Changing an antibody Fv step by step against an ACT domain protein

The target was the acetolactate synthase small subunit-like ACT domain-containing protein from Empedobacter.

Target sequence: METIHLTVENQVGALERIITVFTRNRININHLEVVQQQNNLANVEITYHPTHLTKDKLVLQFYRIIEIKHINSNKL

Starting heavy (HC) and light (LC) chains, each numbered sequentially: VH: QVQLVQSGAEVKKPGSSVKVSCKASGYTFTIDVDHWVRQAPGQGLEWIGVIWLSDGSTAYNQKFKGRATITADKSTSTAYMELSSLRSEDTAVYYCARFSINRNYFIYHIYVWGQGTLVTVSS VL: QIQLTQSPSSLSASVGDRVTITCSASSSVYSVYWYQQKPGKAPKAWIYKTSNLASGVPSRFSGSGSGTDYTLTISSLQPEDFATYYCQQDDDDIGTFGGGTKVEIK

In silico complex, binder last:
């Protein structure tokens, strides 16, 4: 199991775009948690089974999403 | 700051191959993706393919599958694009465009382009 | 594969005009990138992630859009803005480009 933490600007459609990264790569999500923070931000925690995709390649797909402000792969 | 320098112009005969290089300088600890794009005279930009420098994996435009080979030397930050079985319609300026992400993420998210390499295919 | 259609393919405008260039995707994309290209030169990064100006790009340029519809706008055209502008997307790292929009002096 791998976990990734995202700091996301809370805008309509932001979560859909994030989940689409997993769908495109045929990665099943085991756990998804969205916790509202201050300043219109949310923390998104996603736990998934690693597949053929390396963490670096996954990060490359997330960077394209304008609402993602930070990615923290070491918060666990 | 990243700068990309490509190899010089080439004149080739039909049926031959060309290998264009793209070397980065001013480069630091990053996640890198190198794209190859061409532009025929008076035409728009056409994507050829991509290499992820971290693991050497590639993807190609179906139009070029079987003829294009993209490789990299991670130790020199150099990418290569080889196009085989050249035809006159392959005459174009070939560009590399490199996308680099600092591992602290989301600070530097633009493509840097090489100066272009003119490949002329004529008998 | 996602197709990008730019409109118009060319336009003629005068210095001081407001210019709008559109980029339509065949399916929803995360964002688009815009490049400026002058004859004989490599494309330059101009706008990244839909609305962010690259370093040194004048504030008269702006980008907007979401889903399938994106625009580049020049609020008051200047002589140095006559160029060809390309939109691009790279979802799944496939670099699809629009056909370009040539902006010419009237």

All structures and binding outcomes here came from computed models of the complex, and none was measured.

Step 1. The starting design, as the first template, received asparagine in place of HC Phe99 and methionine in place of HC Phe106, both in CDR-H3. It had no reliable placement on the target, so the partners of these phenylalanines were unknown. Predicted binding was reduced. The variant could not be placed either, leaving the loss unexplained.

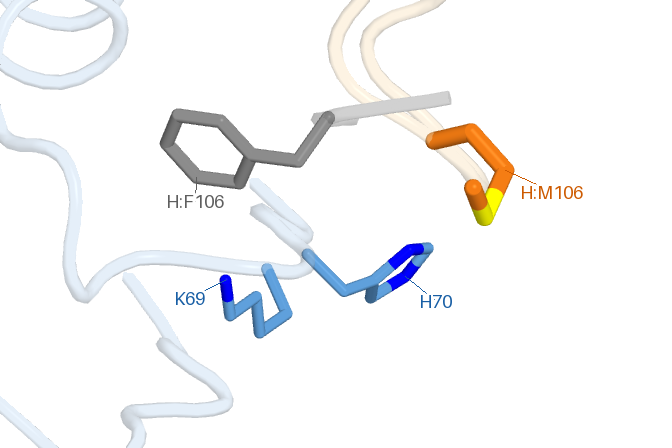
Methionine in place of HC Phe106 near target Lys69 and His70, with the old binder laid onto the new pose, the old side chain gray, the new one orange and target residues blue. Throughout, dashed lines are the polar contacts of just the one model drawn; the text counts only contacts that most of the models share.

Step 2. CDR-H3 took serine in place of HC Phe99, lysine in place of HC Arg103 and asparagine in place of HC Tyr105, while CDR-L1 took glutamine in place of LC Ser31. None had known contacts. The variant was inferior by the score, with no dependable model to show why.

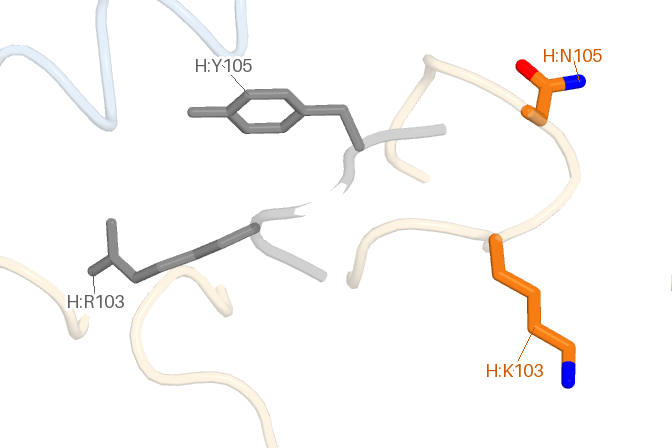
Asparagine in place of HC Tyr105 and lysine in place of HC Arg103, with the old binder laid onto the new pose and no target residue near enough to draw.

Step 3. Tyrosine went in place of HC Ile107 in CDR-H3 and valine in place of LC Tyr33 in CDR-L1, again with the old contacts unknown. Predicted binding improved, and the variant became the template. The Fv now adopted a defined position, although neither new residue touched the target consistently, so direct contacts did not explain the gain.

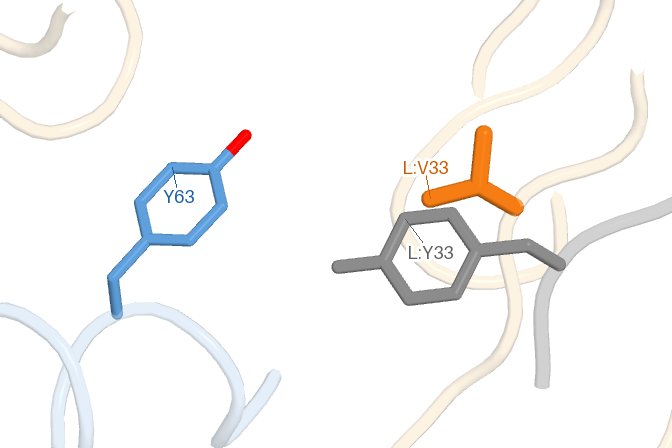
Valine in place of LC Tyr33, shown with target Tyr63.

Step 4. Valine was put in place of HC Arg103, which had formed a salt bridge with target Asp56, and serine in place of LC Tyr30. That CDR-L1 tyrosine had hydrogen-bonded to the target's Arg17 backbone and lain against its Arg17, Val21, Arg24, Arg64 and Ile65. The result was a predicted loss. The Fv's placement became uncertain again, perhaps because both anchors were removed without compensation.

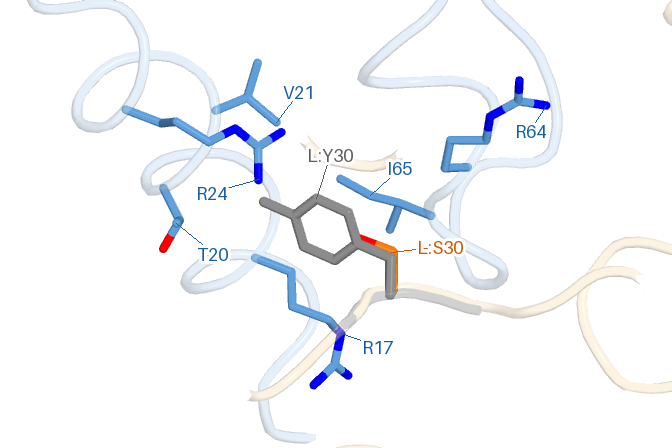
Serine in place of LC Tyr30, with target Arg17, Val21, Arg24, Arg64 and Ile65.

Step 5. This step put glutamate in place of HC Ser57, tyrosine in place of HC Asn104, lysine in place of LC Tyr30 and phenylalanine in place of LC Lys49. The old residues had hydrogen-bonded, respectively, to target Lys57 and the backbones of target Ile71, Arg17 and Tyr63. The variant was a far poorer predicted binder. It found no convincing position; lost hydrogen bonds were a plausible cause, but no single change could be blamed.

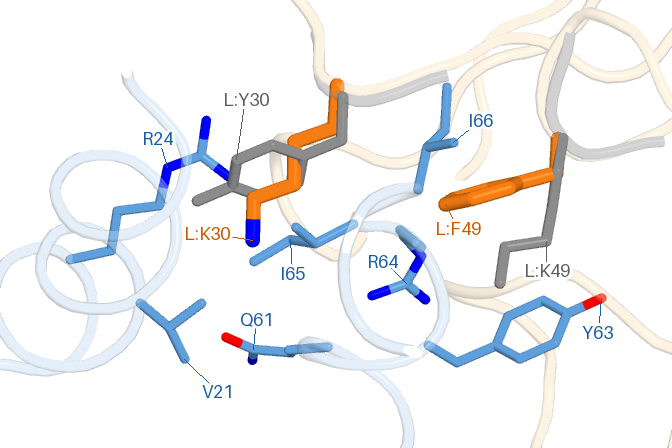
Lysine in place of LC Tyr30 and phenylalanine in place of LC Lys49, laid onto the earlier pose near target Arg24, Tyr63 and Arg64.

Step 6. Valine in place of HC Arg103 and serine in place of LC Tyr30 returned, joined by glycine in place of HC Asn104, which had bonded to the backbone of target Ile71. The modelled interaction got stronger, and all three changes were kept. HC Val103 met target Ile71, LC Ser30 met target Arg64, and the HC Gly104 backbone hydrogen-bonded to target His70 and Ile71. HC Tyr107 settled against target Lys69, His70 and Ile71, while some other CDR-H3 packing disappeared. Only the glycine distinguished this variant from step 4, so its flexibility probably let the altered loop fit along the target's strand.

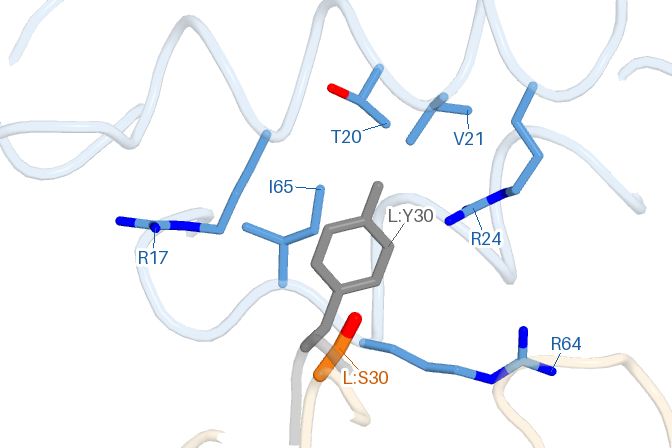
Serine in place of LC Tyr30, beside target Arg17, Val21, Arg24, Arg64 and Ile65.

Step 7. Serine was tried in place of HC Gly104, the backbone partner of target His70 and Ile71. Predicted binding was reduced. The serine lost those bonds and only grazed target Asn74, and HC Tyr107 left target Lys69. Even a small side chain apparently disturbed this arrangement of the loop.

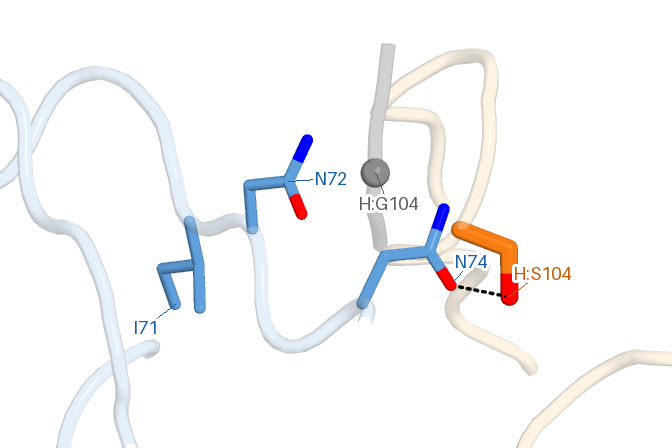
Serine in place of HC Gly104, with target Ile71, Asn72 and Asn74.

Step 8. Asparagine went in place of LC Ser51 in CDR-L2, which had no regular partner, and glutamate in place of LC Asp91 in CDR-L3, which had brushed target Arg64. The variant was superior by the score and became the template. LC Glu91 formed a salt bridge with target Arg24 and bonded through its backbone to target Arg64, while LC Asn51 just reached target Ile66. Glutamate's extra length may have mattered, though it was not tested alone.

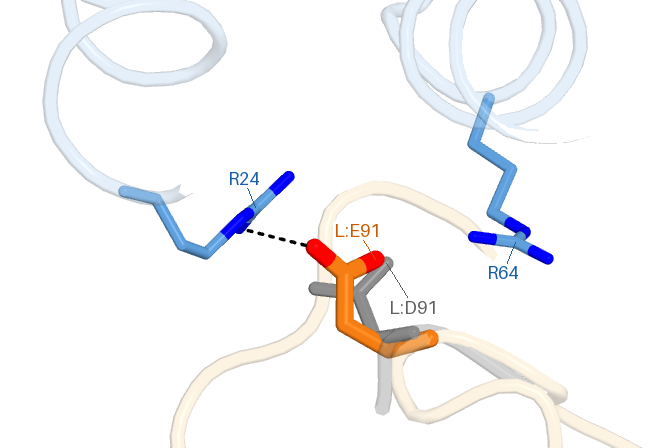
Glutamate in place of LC Asp91, with target Arg24 and Arg64.

Step 9. Methionine was put in place of LC Ser31 and glutamine in place of LC Lys49. The serine had bonded to the target backbone at Arg64, and the lysine at Tyr63, Ile65 and Ile68. The modelled interaction got weaker. Of those bonds only the one to Tyr63 survived, and LC Thr50 left target Ile66. LC Met31 lay against target Tyr63 and Arg64, and HC His109 gained a bond to that tyrosine, but these seemingly could not replace the donors that had held the target's backbone carbonyls.

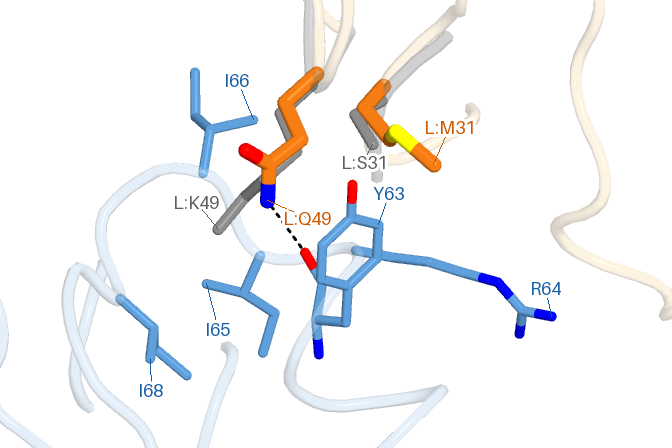
Glutamine in place of LC Lys49 and methionine in place of LC Ser31, with target Tyr63 to Ile66 and Ile68.

Step 10. CDR-H3 received proline in place of HC Tyr107, which had covered target Lys69, His70 and Ile71, and serine in place of HC Tyr108, which had no lasting contact. A large predicted loss followed, and the Fv could no longer be placed reliably. Proline, which removes the aromatic ring and constrains the backbone, was the likelier cause.

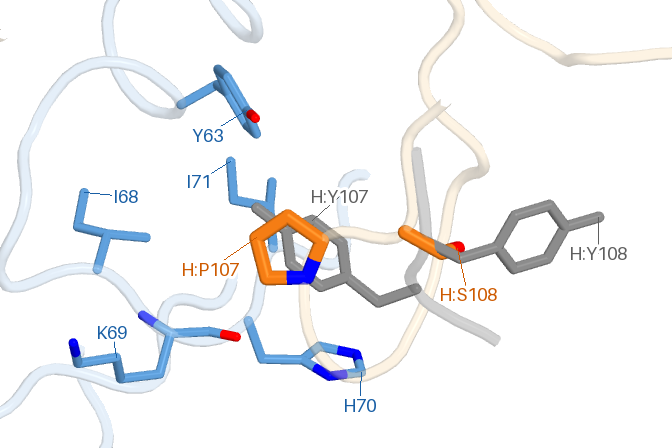
Proline in place of HC Tyr107 and serine in place of HC Tyr108, laid onto the earlier pose near target Tyr63 and Ile68 to Ile71.

Step 11. Leucine went in place of HC Ile101, a CDR-H3 residue resting on target Tyr63. This gave a better predicted binder and the next template. Leucine kept that contact, and HC His109 gained a hydrogen bond to the same tyrosine. Moving the side-chain branch away from the backbone may have let both residues fit better around the ring.

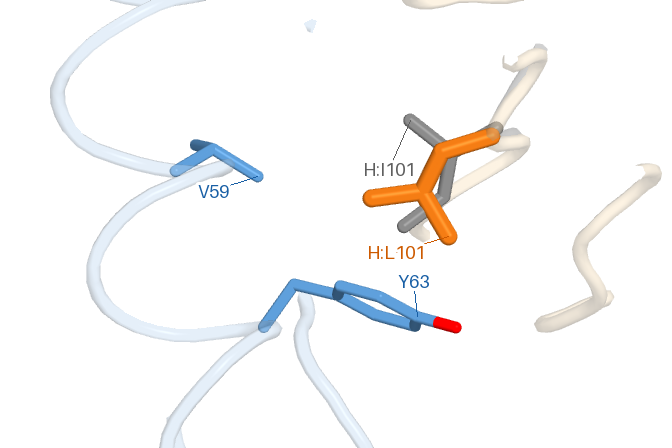
Leucine in place of HC Ile101, with target Val59 and Tyr63.

Step 12. Isoleucine, the starting residue, was put in place of HC Tyr107, which had lain across target Lys69, His70 and Ile71. Predicted binding was greatly reduced. Isoleucine touched target Tyr63, His70 and Ile71 but missed Lys69. This lone change showed that the tyrosine mattered in this template, probably because a broad ring covered the strand better than a short, branched side chain.

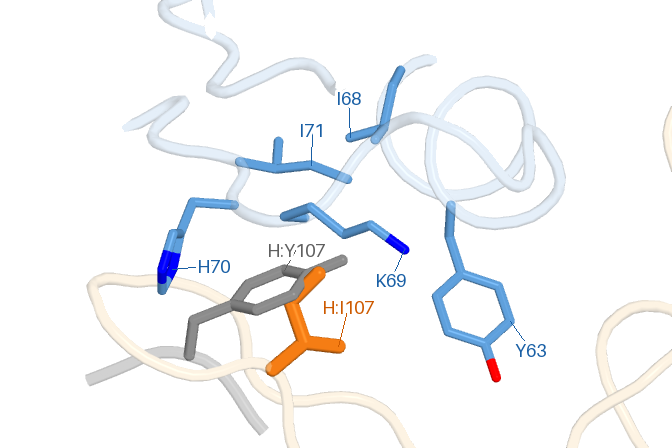
Isoleucine in place of HC Tyr107, with target Tyr63 and Ile68 to Ile71.

Step 13. The changes were aspartate in place of HC Thr30 and serine in place of HC Asp32 in CDR-H1, serine in place of HC Tyr108, and glutamate in place of LC Asn52 in CDR-L2. Only the threonine had touched the target, faintly, at Asp56. The set brought a predicted gain and was carried forward. LC Glu52 formed a salt bridge with target Lys69 and HC Ile31 reached target Leu60, although HC Tyr107 left that lysine and HC Tyr111 lost a bond to target Tyr63. The charge pair was a plausible but unisolated cause. Tolerance of HC Ser108 also pointed to proline as the problem in step 10.

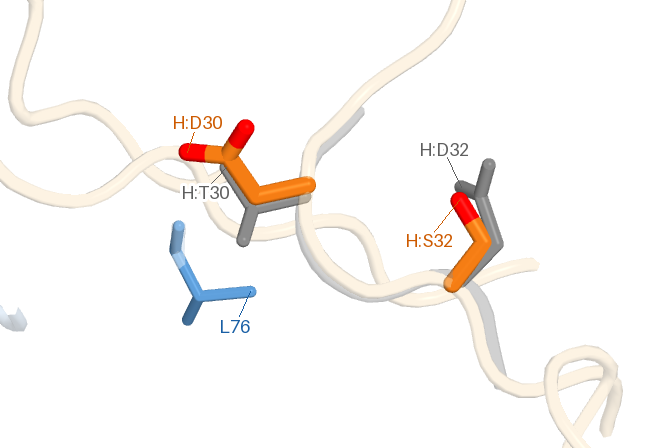
Aspartate in place of HC Thr30 and serine in place of HC Asp32, with target Leu76.

Step 14. Phenylalanine went in place of HC Asp30, tyrosine in place of both HC Gly104 and HC His109, and leucine in place of LC Ser30. On the target, the old residues had respectively grazed Asp56, bonded to His70 and Ile71, bonded to Tyr63 and touched Arg64. The variant was far inferior by the score. HC Tyr104 reached target Asp56, Ser73 and Lys75 but gave up the strand bonds, and HC Tyr109 met target Tyr63 without a hydrogen bond. Those losses probably outweighed additions such as a salt bridge between HC Asp55 and target Lys57.

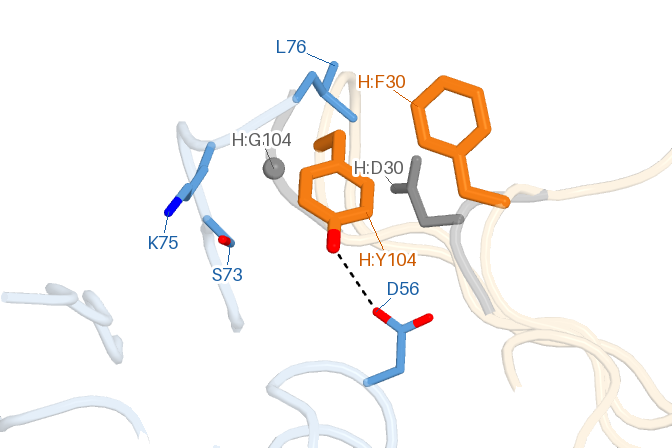
Tyrosine in place of HC Gly104 and phenylalanine in place of HC Asp30, with the old binder laid onto the new pose near target Asp56, Ser73, Lys75 and Leu76.

Step 15. Glutamine in place of the strand-binding HC Gly104 was combined with tryptophan in place of LC Asp90 and tyrosine in place of LC Asp93. Both CDR-L3 aspartates had formed salt bridges with target Arg64. The modelled interaction got much weaker. HC Gln104 had no stable partner, LC Trp90 leaned on target Arg64, and LC Tyr93 met target Leu53, Lys57 and Gln61. The added aromatic packing apparently could not make up for the missing charge pairs and strand bonds.

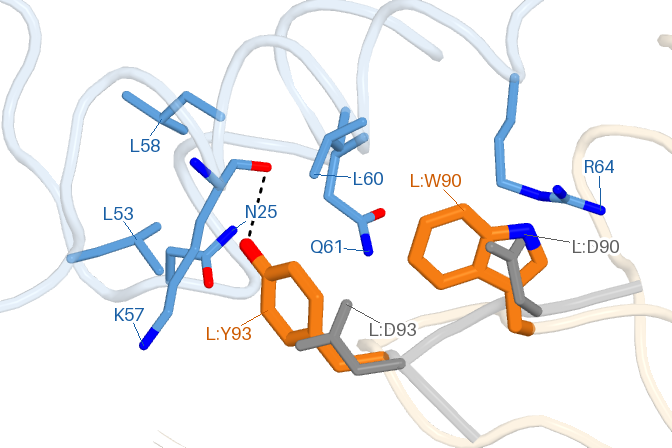
Tyrosine in place of LC Asp93 and tryptophan in place of LC Asp90, with target Leu53, Lys57, Gln61 and Arg64.

Step 16. Tryptophan was put in place of HC Val103, which had touched target Ile71 and Leu76, and alanine in place of HC Gly104, still bonded to the strand. Predicted binding was sharply reduced. HC Trp103 spread over target Lys55, Val59 and Ile71 to Ser73, but HC Ala104 held no contact and LC Lys49 lost its bond to target Ile65. Extra bulk at either position may have pushed the loop's backbone off the strand.

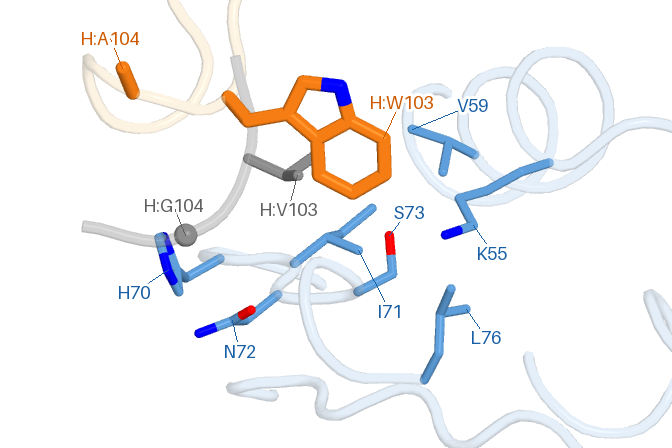
Tryptophan in place of HC Val103 and alanine in place of HC Gly104, with target Lys55, Val59, His70 to Ser73 and Leu76.

Step 17. Glycine went in place of HC Asp55 in CDR-H2, tyrosine in place of HC Phe99, and proline in place of framework residue LC Tyr48. The phenylalanine had rested on target Leu60 and Tyr63, while the aspartate and tyrosine had skimmed target Thr54 and Tyr63, respectively. The variant was a much poorer predicted binder. With no trustworthy placement, a buried hydroxyl or a distorted framework remained only possible explanations.

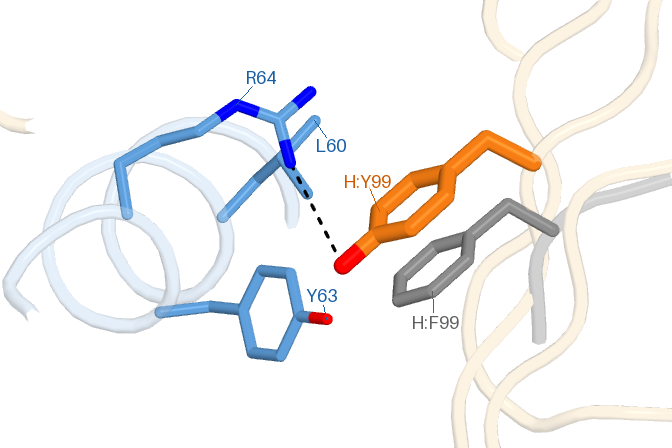
Tyrosine in place of HC Phe99, with target Leu60, Tyr63 and Arg64.

The best design was the template from step 13, which carried the changes of steps 3, 6, 8, 11 and 13 and was a far better predicted binder than the start.

Final sequences: VH: QVQLVQSGAEVKKPGSSVKVSCKASGYTFDISVDHWVRQAPGQGLEWIGVIWLSDGSTAYNQKFKGRATITADKSTSTAYMELSSLRSEDTAVYYCARFSLNVGYFYSHIYVWGQGTLVTVSS VL: QIQLTQSPSSLSASVGDRVTITCSASSSVSSVVWYQQKPGKAPKAWIYKTNELASGVPSRFSGSGSGTDYTLTISSLQPEDFATYYCQQDEDDIGTFGGGTKVEIK

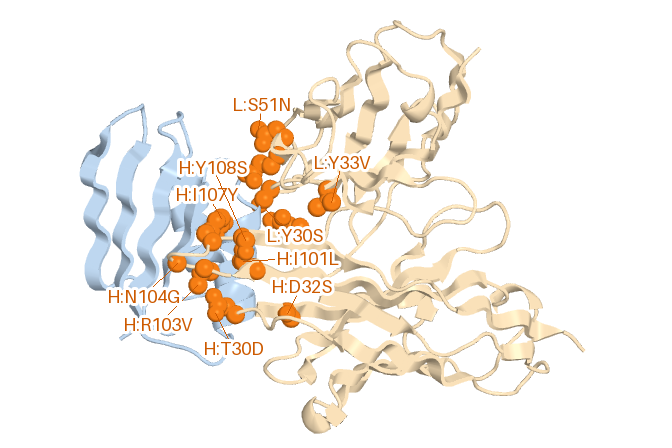
The whole final complex, with the target pale blue, the binder pale orange and side chains that differ from the start as orange spheres.

The predictions favored a binder that followed the target's strand at His70 and Ile71 while enclosing its helical Tyr63. The strand was best served by compact valine at HC 103, glycine at HC 104 for backbone bonding, and tyrosine at HC 107. Target Tyr63 was surrounded by hydrophobic HC Phe99 and Leu101 and hydrogen-bonding HC His109. Further along that helix, HC Ile31, Trp52, Ser54 and Ser57 covered target Asp56, Lys57, Val59 and Leu60, though none was tested alone.

On the LC, the models favored acidic side chains facing the target's basic ones: Asp90 and Asp93 for target Arg64, Glu91 for target Arg24, and Glu52 for target Lys69. They also favored the donors LC Ser31 and Lys49 against the exposed target backbone. They argued against replacing HC Gly104, removing the ring at HC 107, introducing proline at the sites tried, or trading salt bridges and backbone hydrogen bonds for bulkier packing.